# Side-chain swaps in a minibinder against a periplasmic heavy metal sensor

Target, a periplasmic heavy metal sensor from an Acidobacteriota bacterium: MRWHAAALLGFLVFLASGPVDAANQNGQRHGWWLSDEVRAHVELTDDQSARLDRIYKRALPKLRDSMRRLNAEEHTLSQLVADMGVEEIDVTRQVDRVEAVRSELSKTRLLMVFRMYRVLEPDQRDALDQWRNRDSSSQHSDRRRSRQR

Starting design, a three-helix minibinder of 90 residues: MLTLEELAERMRAIADKFAEKFDEAADNDDAKDALTDFAEEAADELEDLRDEYQELAEEQPDEITFPDRFDINLLFSFIDFIKEFVDVVR

The two are predicted to dock like this:
Amino acid sequence: MRWHAAALLGFLVFLASGPVDAANQNGQRHGWWLSDEVRAHVELTDDQSARLDRIYKRALPKLRDSMRRLNAEEHTLSQLVADMGVEEIDVTRQVDRVEAVRSELSKTRLLMVFRMYRVLEPDQRDALDQWRNRDSSSQHSDRRRSRQR
Amino acid sequence: MLTLEELAERMRAIADKFAEKFDEAADNDDAKDALTDFAEEAADELEDLRDEYQELAEEQPDEITFPDRFDINLLFSFIDFIKEFVDVVR
Repeated sequence: MRWHAAALLGFLVFLASGPVDAANQNGQRHGWWLSDEVRAHVELTDDQSARLDRIYKRALPKLRDSMRRLNAEEHTLSQLVADMGVEEIDVTRQVDRVEAVRSELSKTRLLMVFRMYRVLEPDQRDALDQWRNRDSSSQHSDRRRSRQR
Repeated sequence: MLTLEELAERMRAIADKFAEKFDEAADNDDAKDALTDFAEEAADELEDLRDEYQELAEEQPDEITFPDRFDINLLFSFIDFIKEFVDVVR
């Protein structure tokens, strides 16, 4: 929802100091299709993992572009709503622009997931769903214990 | 106790940080792992802050201005995007 060019510039300095070793680590990388544990559980071939990674990487710039446009159109809507002299037609037209971009963002994400699942065989999809259900339950238990103690 | 304004400011700060990391990852393969790690932590914190905001807002319905309602709803939509992104990559 913003907004701040100055905040973006300041934060880039902090990103350069992040854990570079995480990007170069063997084992648990970003995305389940690169995790050694998930790849073994799902029985992903190397070719499948490479295809999944390509789908993800091709979608990410489109997601970024749609997110940037959504943030810009939402900022404009916020400015219009704060201006009591604005015409209602200008507000409704801006809402239409926001919703069109929101729809594009949703479609891009859905198509990425759809394309990724089409790489998998039916048994692999089931195995991935089972892994996610067990992993999610473990994470919830750990968070609950931490908070309750 | 945080006020509605302080809760919104904290959610905005986290969302802004996500957007910055997302921009970096879209153009830099080395930044992609940092995005995923941050997104998981951010989604959990944003959900807690949103729940607290919504509970407090129900107790103080007259404390939210008309423009602020529009802004917070837009922020909530972006939080939903962050959560959906985490679901895909986790």

The site ran along a helical stretch of the target from Tyr56 to Ala82, where hydrophobic Leu60, Leu63 and Met67 lay beside basic Lys57, Arg64 and Arg68. It also took in the target's helical face from Arg102 to Val113 and the region around His30 and Trp32. All structures and binding outcomes here were predicted by computation, and none was measured.

Each trial made one or two swaps in the baseline, meaning the best binder up to that point.

## The starting contacts across the three helices

Trial 1 made Glu84Leu in helix 3, where the glutamate had rested against target Arg109 and formed a salt bridge with it. Computed binding went down sharply. The variant could not be placed reliably on the target. Leucine keeps some bulk but cannot pair with arginine's charge, so the missing salt bridge was the likely cause.

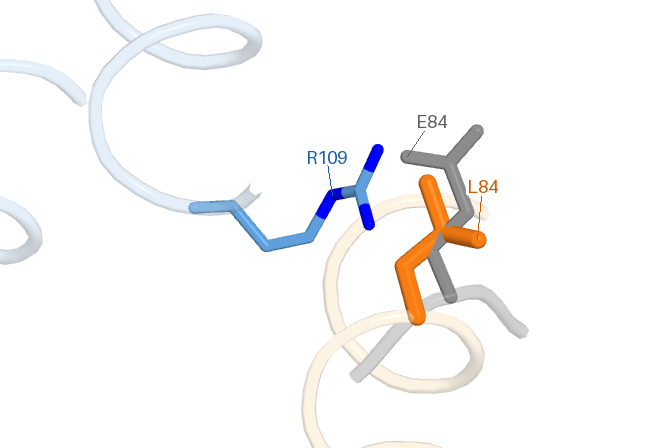
Glu84Leu beside target Arg109, with the old side chain in gray, the new one in orange and the target in blue. Throughout, dashed lines are the polar contacts of just the one model drawn; the discussion ignores those that don't recur across predictions.

In trial 2, Thr36Tyr replaced a helix 2 threonine that had lain against target His30. The swap was computed to be unfavorable, and the model gave no dependable complex. A large aromatic ring may have been hard to fit so close to the target's loop.

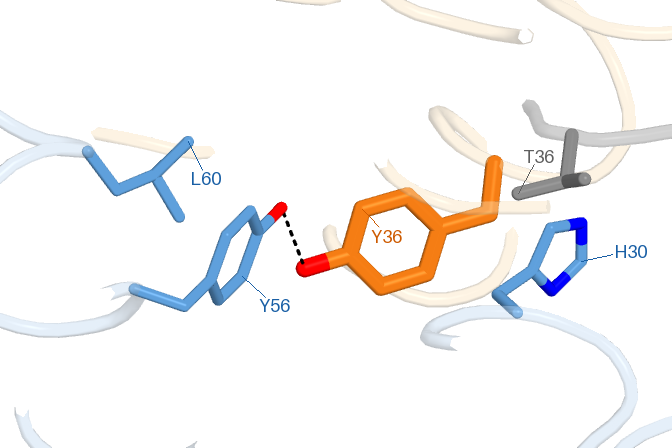
Thr36Tyr with target His30, Tyr56 and Leu60.

Trial 3 combined Asp71Arg and Val89Ala in helix 3. Asp71 had hydrogen-bonded to target Ser78, while Val89 had touched target Tyr56 and shared a backbone hydrogen bond with target Trp32. Computed binding fell steeply, leaving the binder's position uncertain. Alanine can still form a backbone bond but covers less surface, and arginine is a long, oppositely charged substitute for aspartate. Either swap could have been responsible.

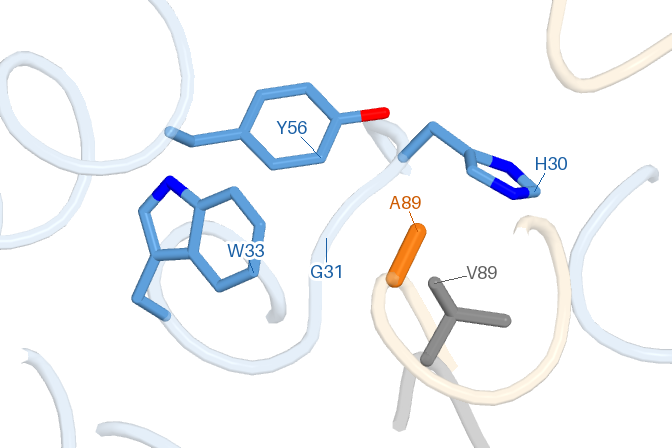
Val89Ala with target His30, Gly31, Trp33 and Tyr56.

Trial 4 made Phe22Tyr and Asp27Glu in helix 1. Phe22 had nestled among target Leu60, Leu63, Arg64 and Met67, and Asp27 had formed a salt bridge with that same arginine. The pair was computed to be strongly unfavorable, and no trustworthy arrangement emerged. Burying a tyrosine hydroxyl in a mostly nonpolar patch was a plausible cost, although the trial did not separate the swaps.

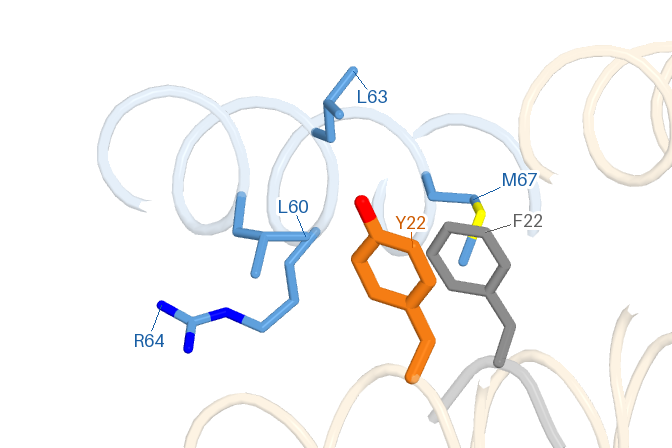
Phe22Tyr among target Leu60, Leu63, Arg64 and Met67.

## The edge facing the target's N-terminus

Trial 5 paired Asp16Glu with Glu20Ile in helix 1. Asp16 had no consistent partner, and Glu20 had leaned on target Phe11. Computed binding stayed about level, so the starting design remained the baseline. Neither new residue held a contact, but the binder shifted, bringing its Phe85 onto target Leu60 and its Val89 onto target Trp33. The contact with target Phe11 appeared to be dispensable.

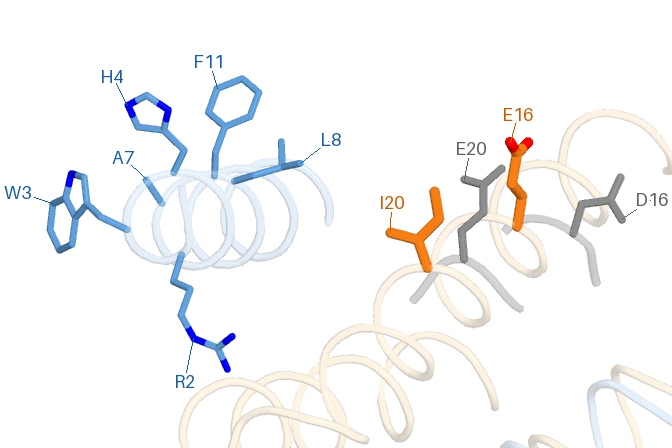
Asp16Glu and Glu20Ile near target Trp3, His4, Ala7, Leu8 and Phe11.

Leu75Tyr, in trial 6, changed a helix 3 leucine that had only grazed target Trp3. Computed binding went down, and the complex was too uncertain to interpret. So faint an original contact did not explain the loss.

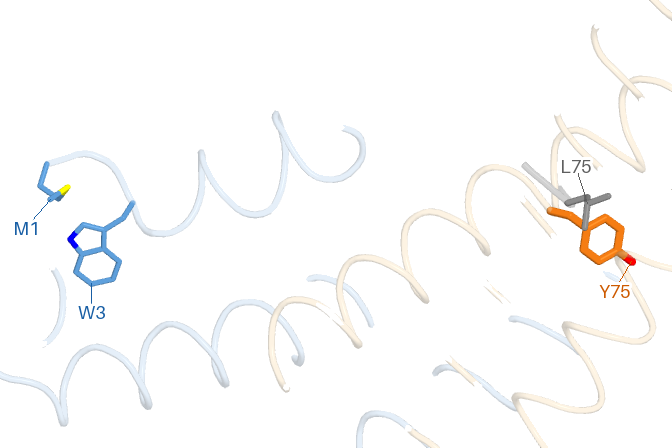
Leu75Tyr with target Met1 and Trp3.

Trial 7 made Glu20Val alone, again replacing the glutamate next to target Phe11. The swap was computed to be roughly neutral and was not kept. Valine found no lasting partner. The binder moved, gaining the same Phe85 and Val89 contacts as in trial 5, while its Lys32 left target Tyr56. Together, the two trials suggested that a branched hydrophobic residue offered little at position 20.

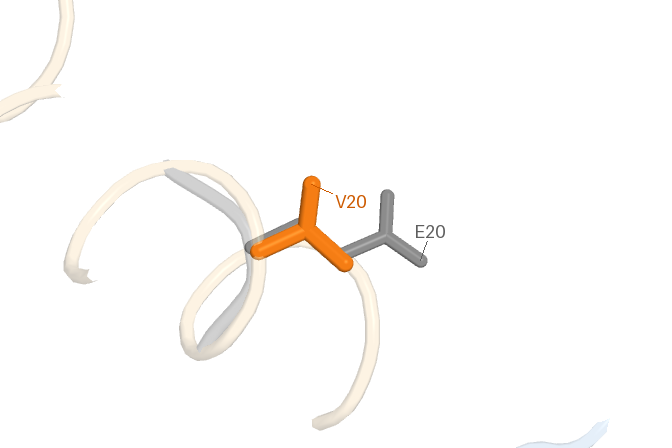
Glu20Val, with the old binder superimposed on the new pose and no target residue near enough to draw.

## The target's central helix and His30 loop

Trial 8 introduced Ala15Lys in helix 1, where alanine had made no regular contact with the target. Computed binding went up, and this variant became the baseline. The lysine lay against target Asn71 and formed a salt bridge with target Glu74. As the binder settled differently, its Asp87 gained a backbone hydrogen bond to target Arg132 and its Val89 met target Trp33. Lysine's length and charge probably let it use an acidic spot beyond alanine's reach.

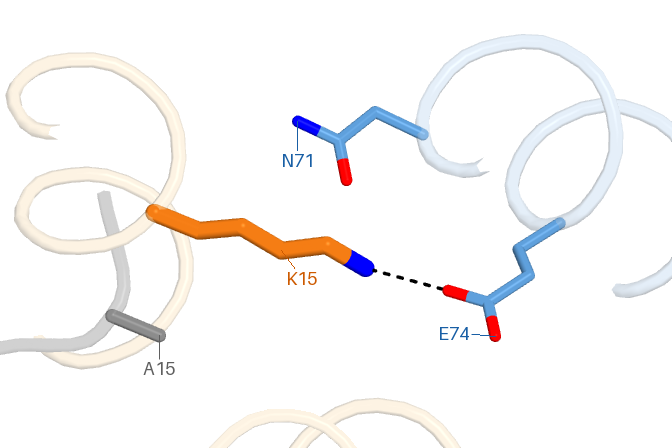
Ala15Lys with target Asn71 and Glu74.

In trial 9, Phe22Gln replaced the ring seated among target Leu60, Leu63, Arg64 and Met67. A large drop in computed binding followed, with no reliable placement of the binder. This swap stood alone, so the loss could be assigned to position 22. Glutamine and the earlier tyrosine both carried polar groups, which suggested that the patch preferred a wholly nonpolar side chain.

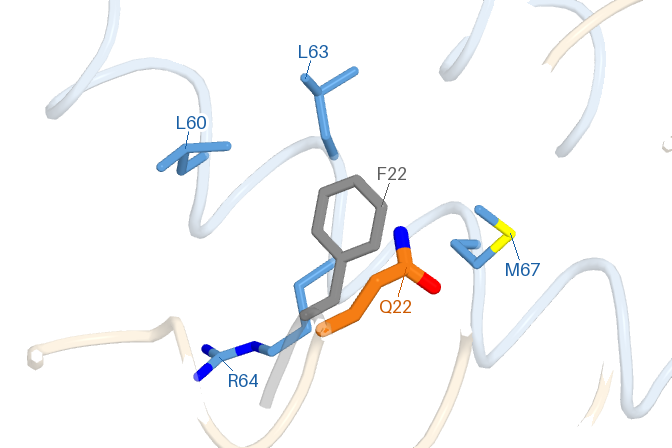
Phe22Gln, overlaid on the earlier design's pose, with target Leu60, Leu63, Arg64 and Met67.

Trial 10 made Asp33Ser in helix 2 and Asp71Met in helix 3. Asp33 had rested on target His30 and hydrogen-bonded to its backbone, while Asp71 had bonded to target Ser78. The combination was computed to be unfavorable. Ser33 only brushed target Arg29 and His30, Met71 scarcely reached target Ser78, and binder Lys15 lost its packing against target Asn71. Giving up either aspartate's hydrogen bond could have accounted for the decline.

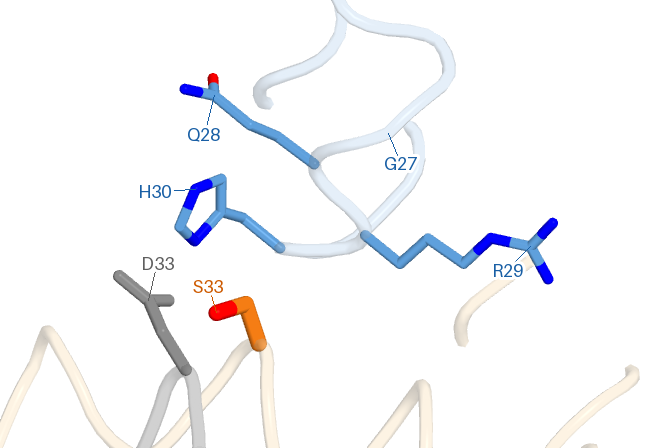
Asp33Ser beside target Gly27, Gln28, Arg29 and His30.

Trial 11 coupled Asp33Asn with Arg90Asn. The aspartate had held the backbone of target His30, and the terminal arginine had lightly touched target Trp32 and Trp131. Computed binding went down. In the shifted complex, Asn33 still lay against target His30 but lacked the hydrogen bond, and Asn90 made only glancing contacts. A neutral amide may have been a poorer acceptor for the loop than a carboxylate, though a cost at position 90 could not be excluded.

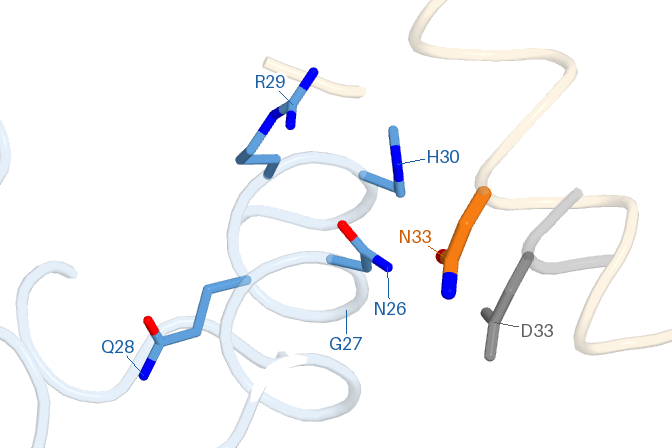
Asp33Asn beside the target segment from Asn26 to His30.

Trial 12 brought Ala19His and Asp27Glu into helix 1. In the baseline, Ala19 had just reached target Asn71, and Asp27 no longer had a stable partner. Computed binding rose sharply, and both swaps joined Lys15 in the new baseline.

His19 packed against target Met67, Arg68 and Asn71, while Glu27 formed a salt bridge with target Arg64. The binder also moved: its Asp23 paired with target Arg64, its Ala26 met target Pro61 and its Asp29 met target Lys57. Binder Lys15 lost its partners, and binder Phe78 left target Met67. Histidine plausibly filled space that alanine had left open, and glutamate gave the acid more reach, but their shares of the gain were unknown. The presence of Glu27 here also made Phe22Tyr the likelier problem in trial 4.

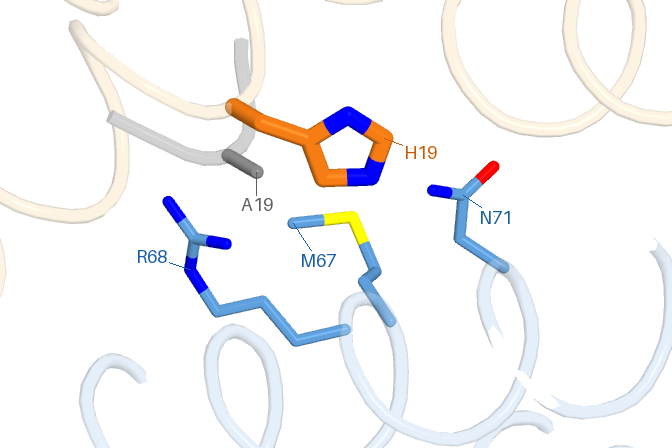
Ala19His with target Met67, Arg68 and Asn71.

## The contact faces of binder helices 2 and 3

Trial 13 combined Glu41Leu, at a helix 2 position without a regular target contact, and Phe85Met, where the helix 3 ring had covered target Tyr56 and Leu60. The pair was computed to be unfavorable. Leu41 remained unengaged, and Met85 only skimmed target Tyr56. Binder Phe78 regained target Met67 as the complex shifted, but binder Phe18, Asp23 and Ala26 lost packing contacts. Trading a broad ring for a flexible chain seemed the more direct explanation, although it was not tested alone.

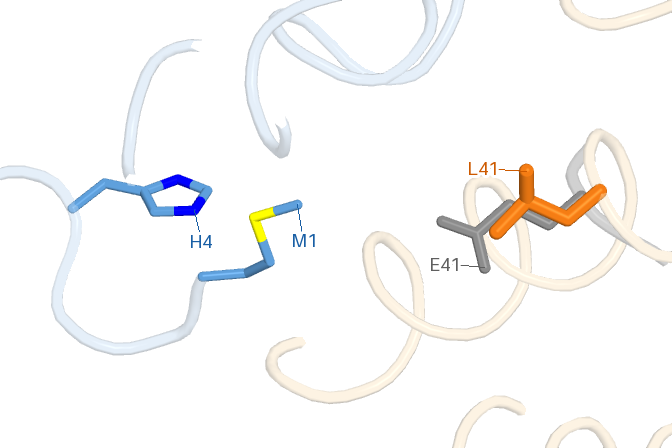
Glu41Leu with target Met1 and His4.

In trial 14, Asp33Met replaced the acid bonded to the backbone of target His30, and Phe70Leu replaced a helix 3 ring spanning target Leu77, Ser78 and Val81. Computed binding went down by a wide margin. Met33 touched target His30 and Leu34 without the hydrogen bond, and Leu70 retained only target Val81. The shifted binder picked up contacts elsewhere, including a salt bridge from its Lys15 to target Glu74. These apparently could not offset the lost bond, the reduced hydrophobic coverage, or both.

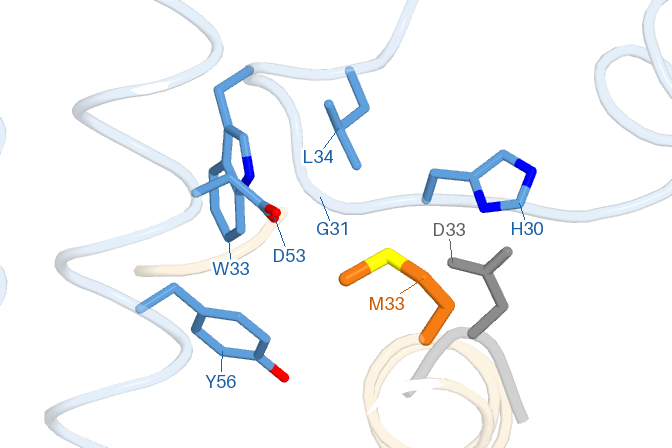
Asp33Met with target His30, Trp33, Leu34 and Tyr56.

Trial 15 made Phe18Gln in helix 1 and Leu74Phe in helix 3, whose old side chains had lain against target Met67 and Glu74, respectively. Computed binding was essentially unchanged, and the baseline stood. Gln18 made no lasting contact, whereas Phe74 reached both Glu74 and Leu77 on the target. The accompanying shift paired binder Glu47 and Asp48 with target Arg147 but trimmed the packing of binder His19, Phe22 and Phe70. Gains and losses may have cancelled, or neither swap may have mattered much.

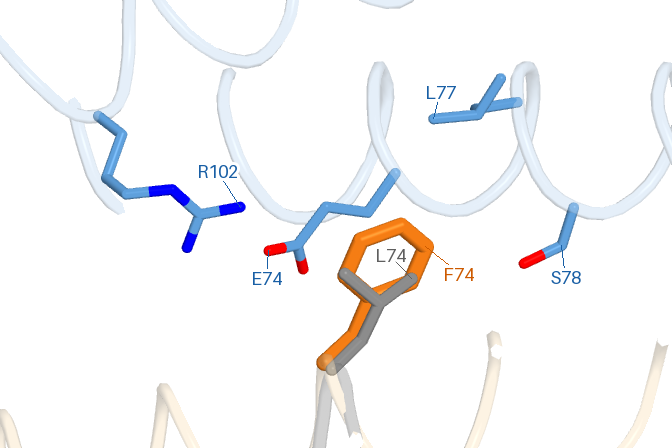
Leu74Phe with target Glu74, Leu77, Ser78 and Arg102.

Trial 16 made Leu74Tyr alone, at the same leucine next to target Glu74. This was computed to be unfavorable. Tyrosine kept that contact, but the binder shifted and its Asp23 stopped packing against target Arg64. Since phenylalanine had been tolerated alongside another swap, the hydroxyl was a possible liability, but the contacts gave no clear cause.

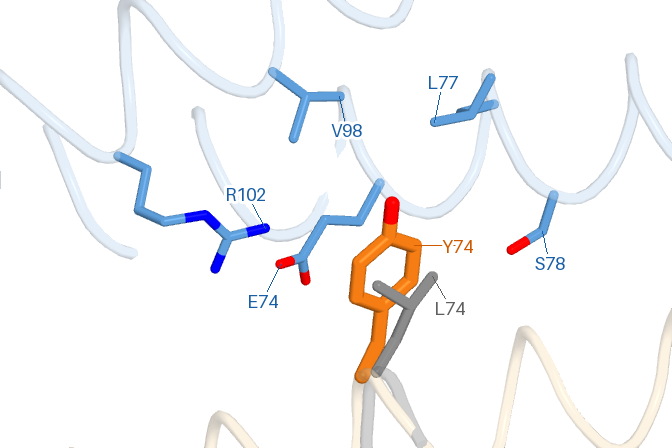
Leu74Tyr with target Glu74, Leu77, Ser78, Val98 and Arg102.

Arg90Pro, in trial 17, changed the binder's last residue, which had made only fleeting contact with target Trp32, Arg132 and Asp135. Computed binding dropped heavily, and the model could not settle on a complex. Those light contacts seemed too minor to explain it. Proline restricts the backbone and lacks an amide hydrogen, so it may have disturbed the neighboring backbone bonds from binder Val88 and Val89 to target Trp32.

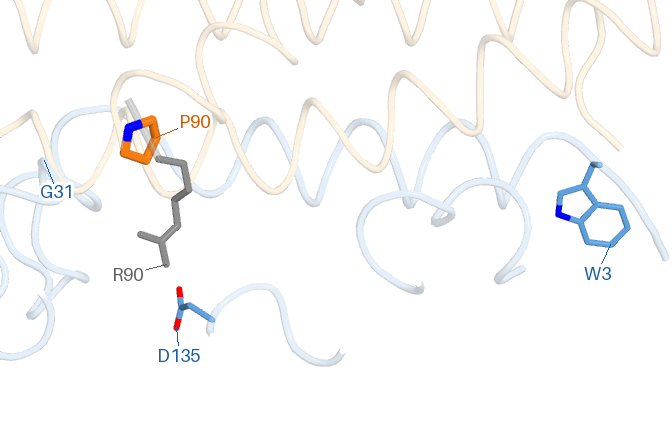
Arg90Pro with target Trp3, Gly31 and Asp135.

Trial 18 made Glu47Asn and Asp51Glu in helix 2, where neither residue had consistently touched the target. The pair was computed to be favorable and was carried forward. The new side chains had no steady partners either, but the binder moved, bringing its Lys32, Asp33 and Leu35 against target His30, Arg29 and Leu60, respectively. Binder His19 left target Asn71, binder Asp23 lost its salt bridge to target Arg64, and binder Asp33 stopped packing on target His30. Any benefit was presumably indirect, as the contacts did not explain it.

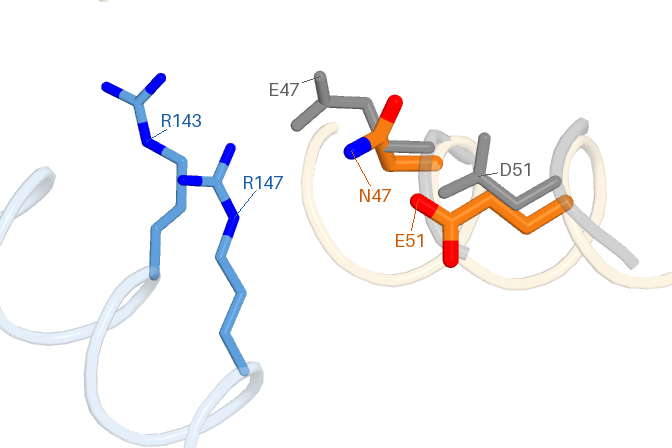
Glu47Asn and Asp51Glu with target Arg143 and Arg147.

## The whole interface

The best design came from trial 18 and carried Ala15Lys, Ala19His, Asp27Glu, Glu47Asn and Asp51Glu. Its computed binding was far above that of the start, and its interface was predicted with confidence.

Final sequence: MLTLEELAERMRAIKDKFHEKFDEAAENDDAKDALTDFAEEAADELNDLREEYQELAEEQPDEITFPDRFDINLLFSFIDFIKEFVDVVR

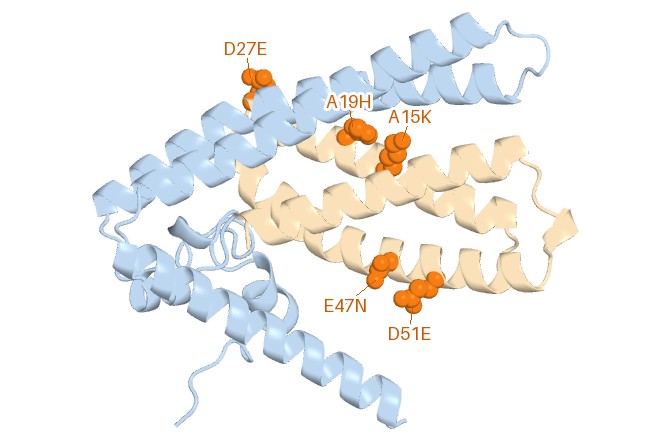
The final complex, with the target in pale blue, the binder in pale orange and the side chains that differ from the start as orange spheres.

The predictions favored broad nonpolar side chains along the target's central helix. The clearest case was binder Phe22, against target Leu60, Leu63 and Met67. Paired swaps also supported binder Phe70 near target Leu77 and Val81, and binder Phe85 and Val89 near target Tyr56.

Around that core, they favored complementary polar groups, especially binder Glu84 opposite target Arg109. Lysine was preferred to alanine at binder position 15, where it ended up hydrogen-bonded to target Asn71. Evidence from paired swaps pointed to binder His19 beside target Met67 and Arg68, binder Glu27 reaching target Arg64, and aspartates at binder positions 33 and 71 for target His30 and Ser78.

The swaps to avoid, on these predictions, were polar groups at binder position 22, loss of the acid at 84, tyrosine at 36, 74 or 75, and proline at 90.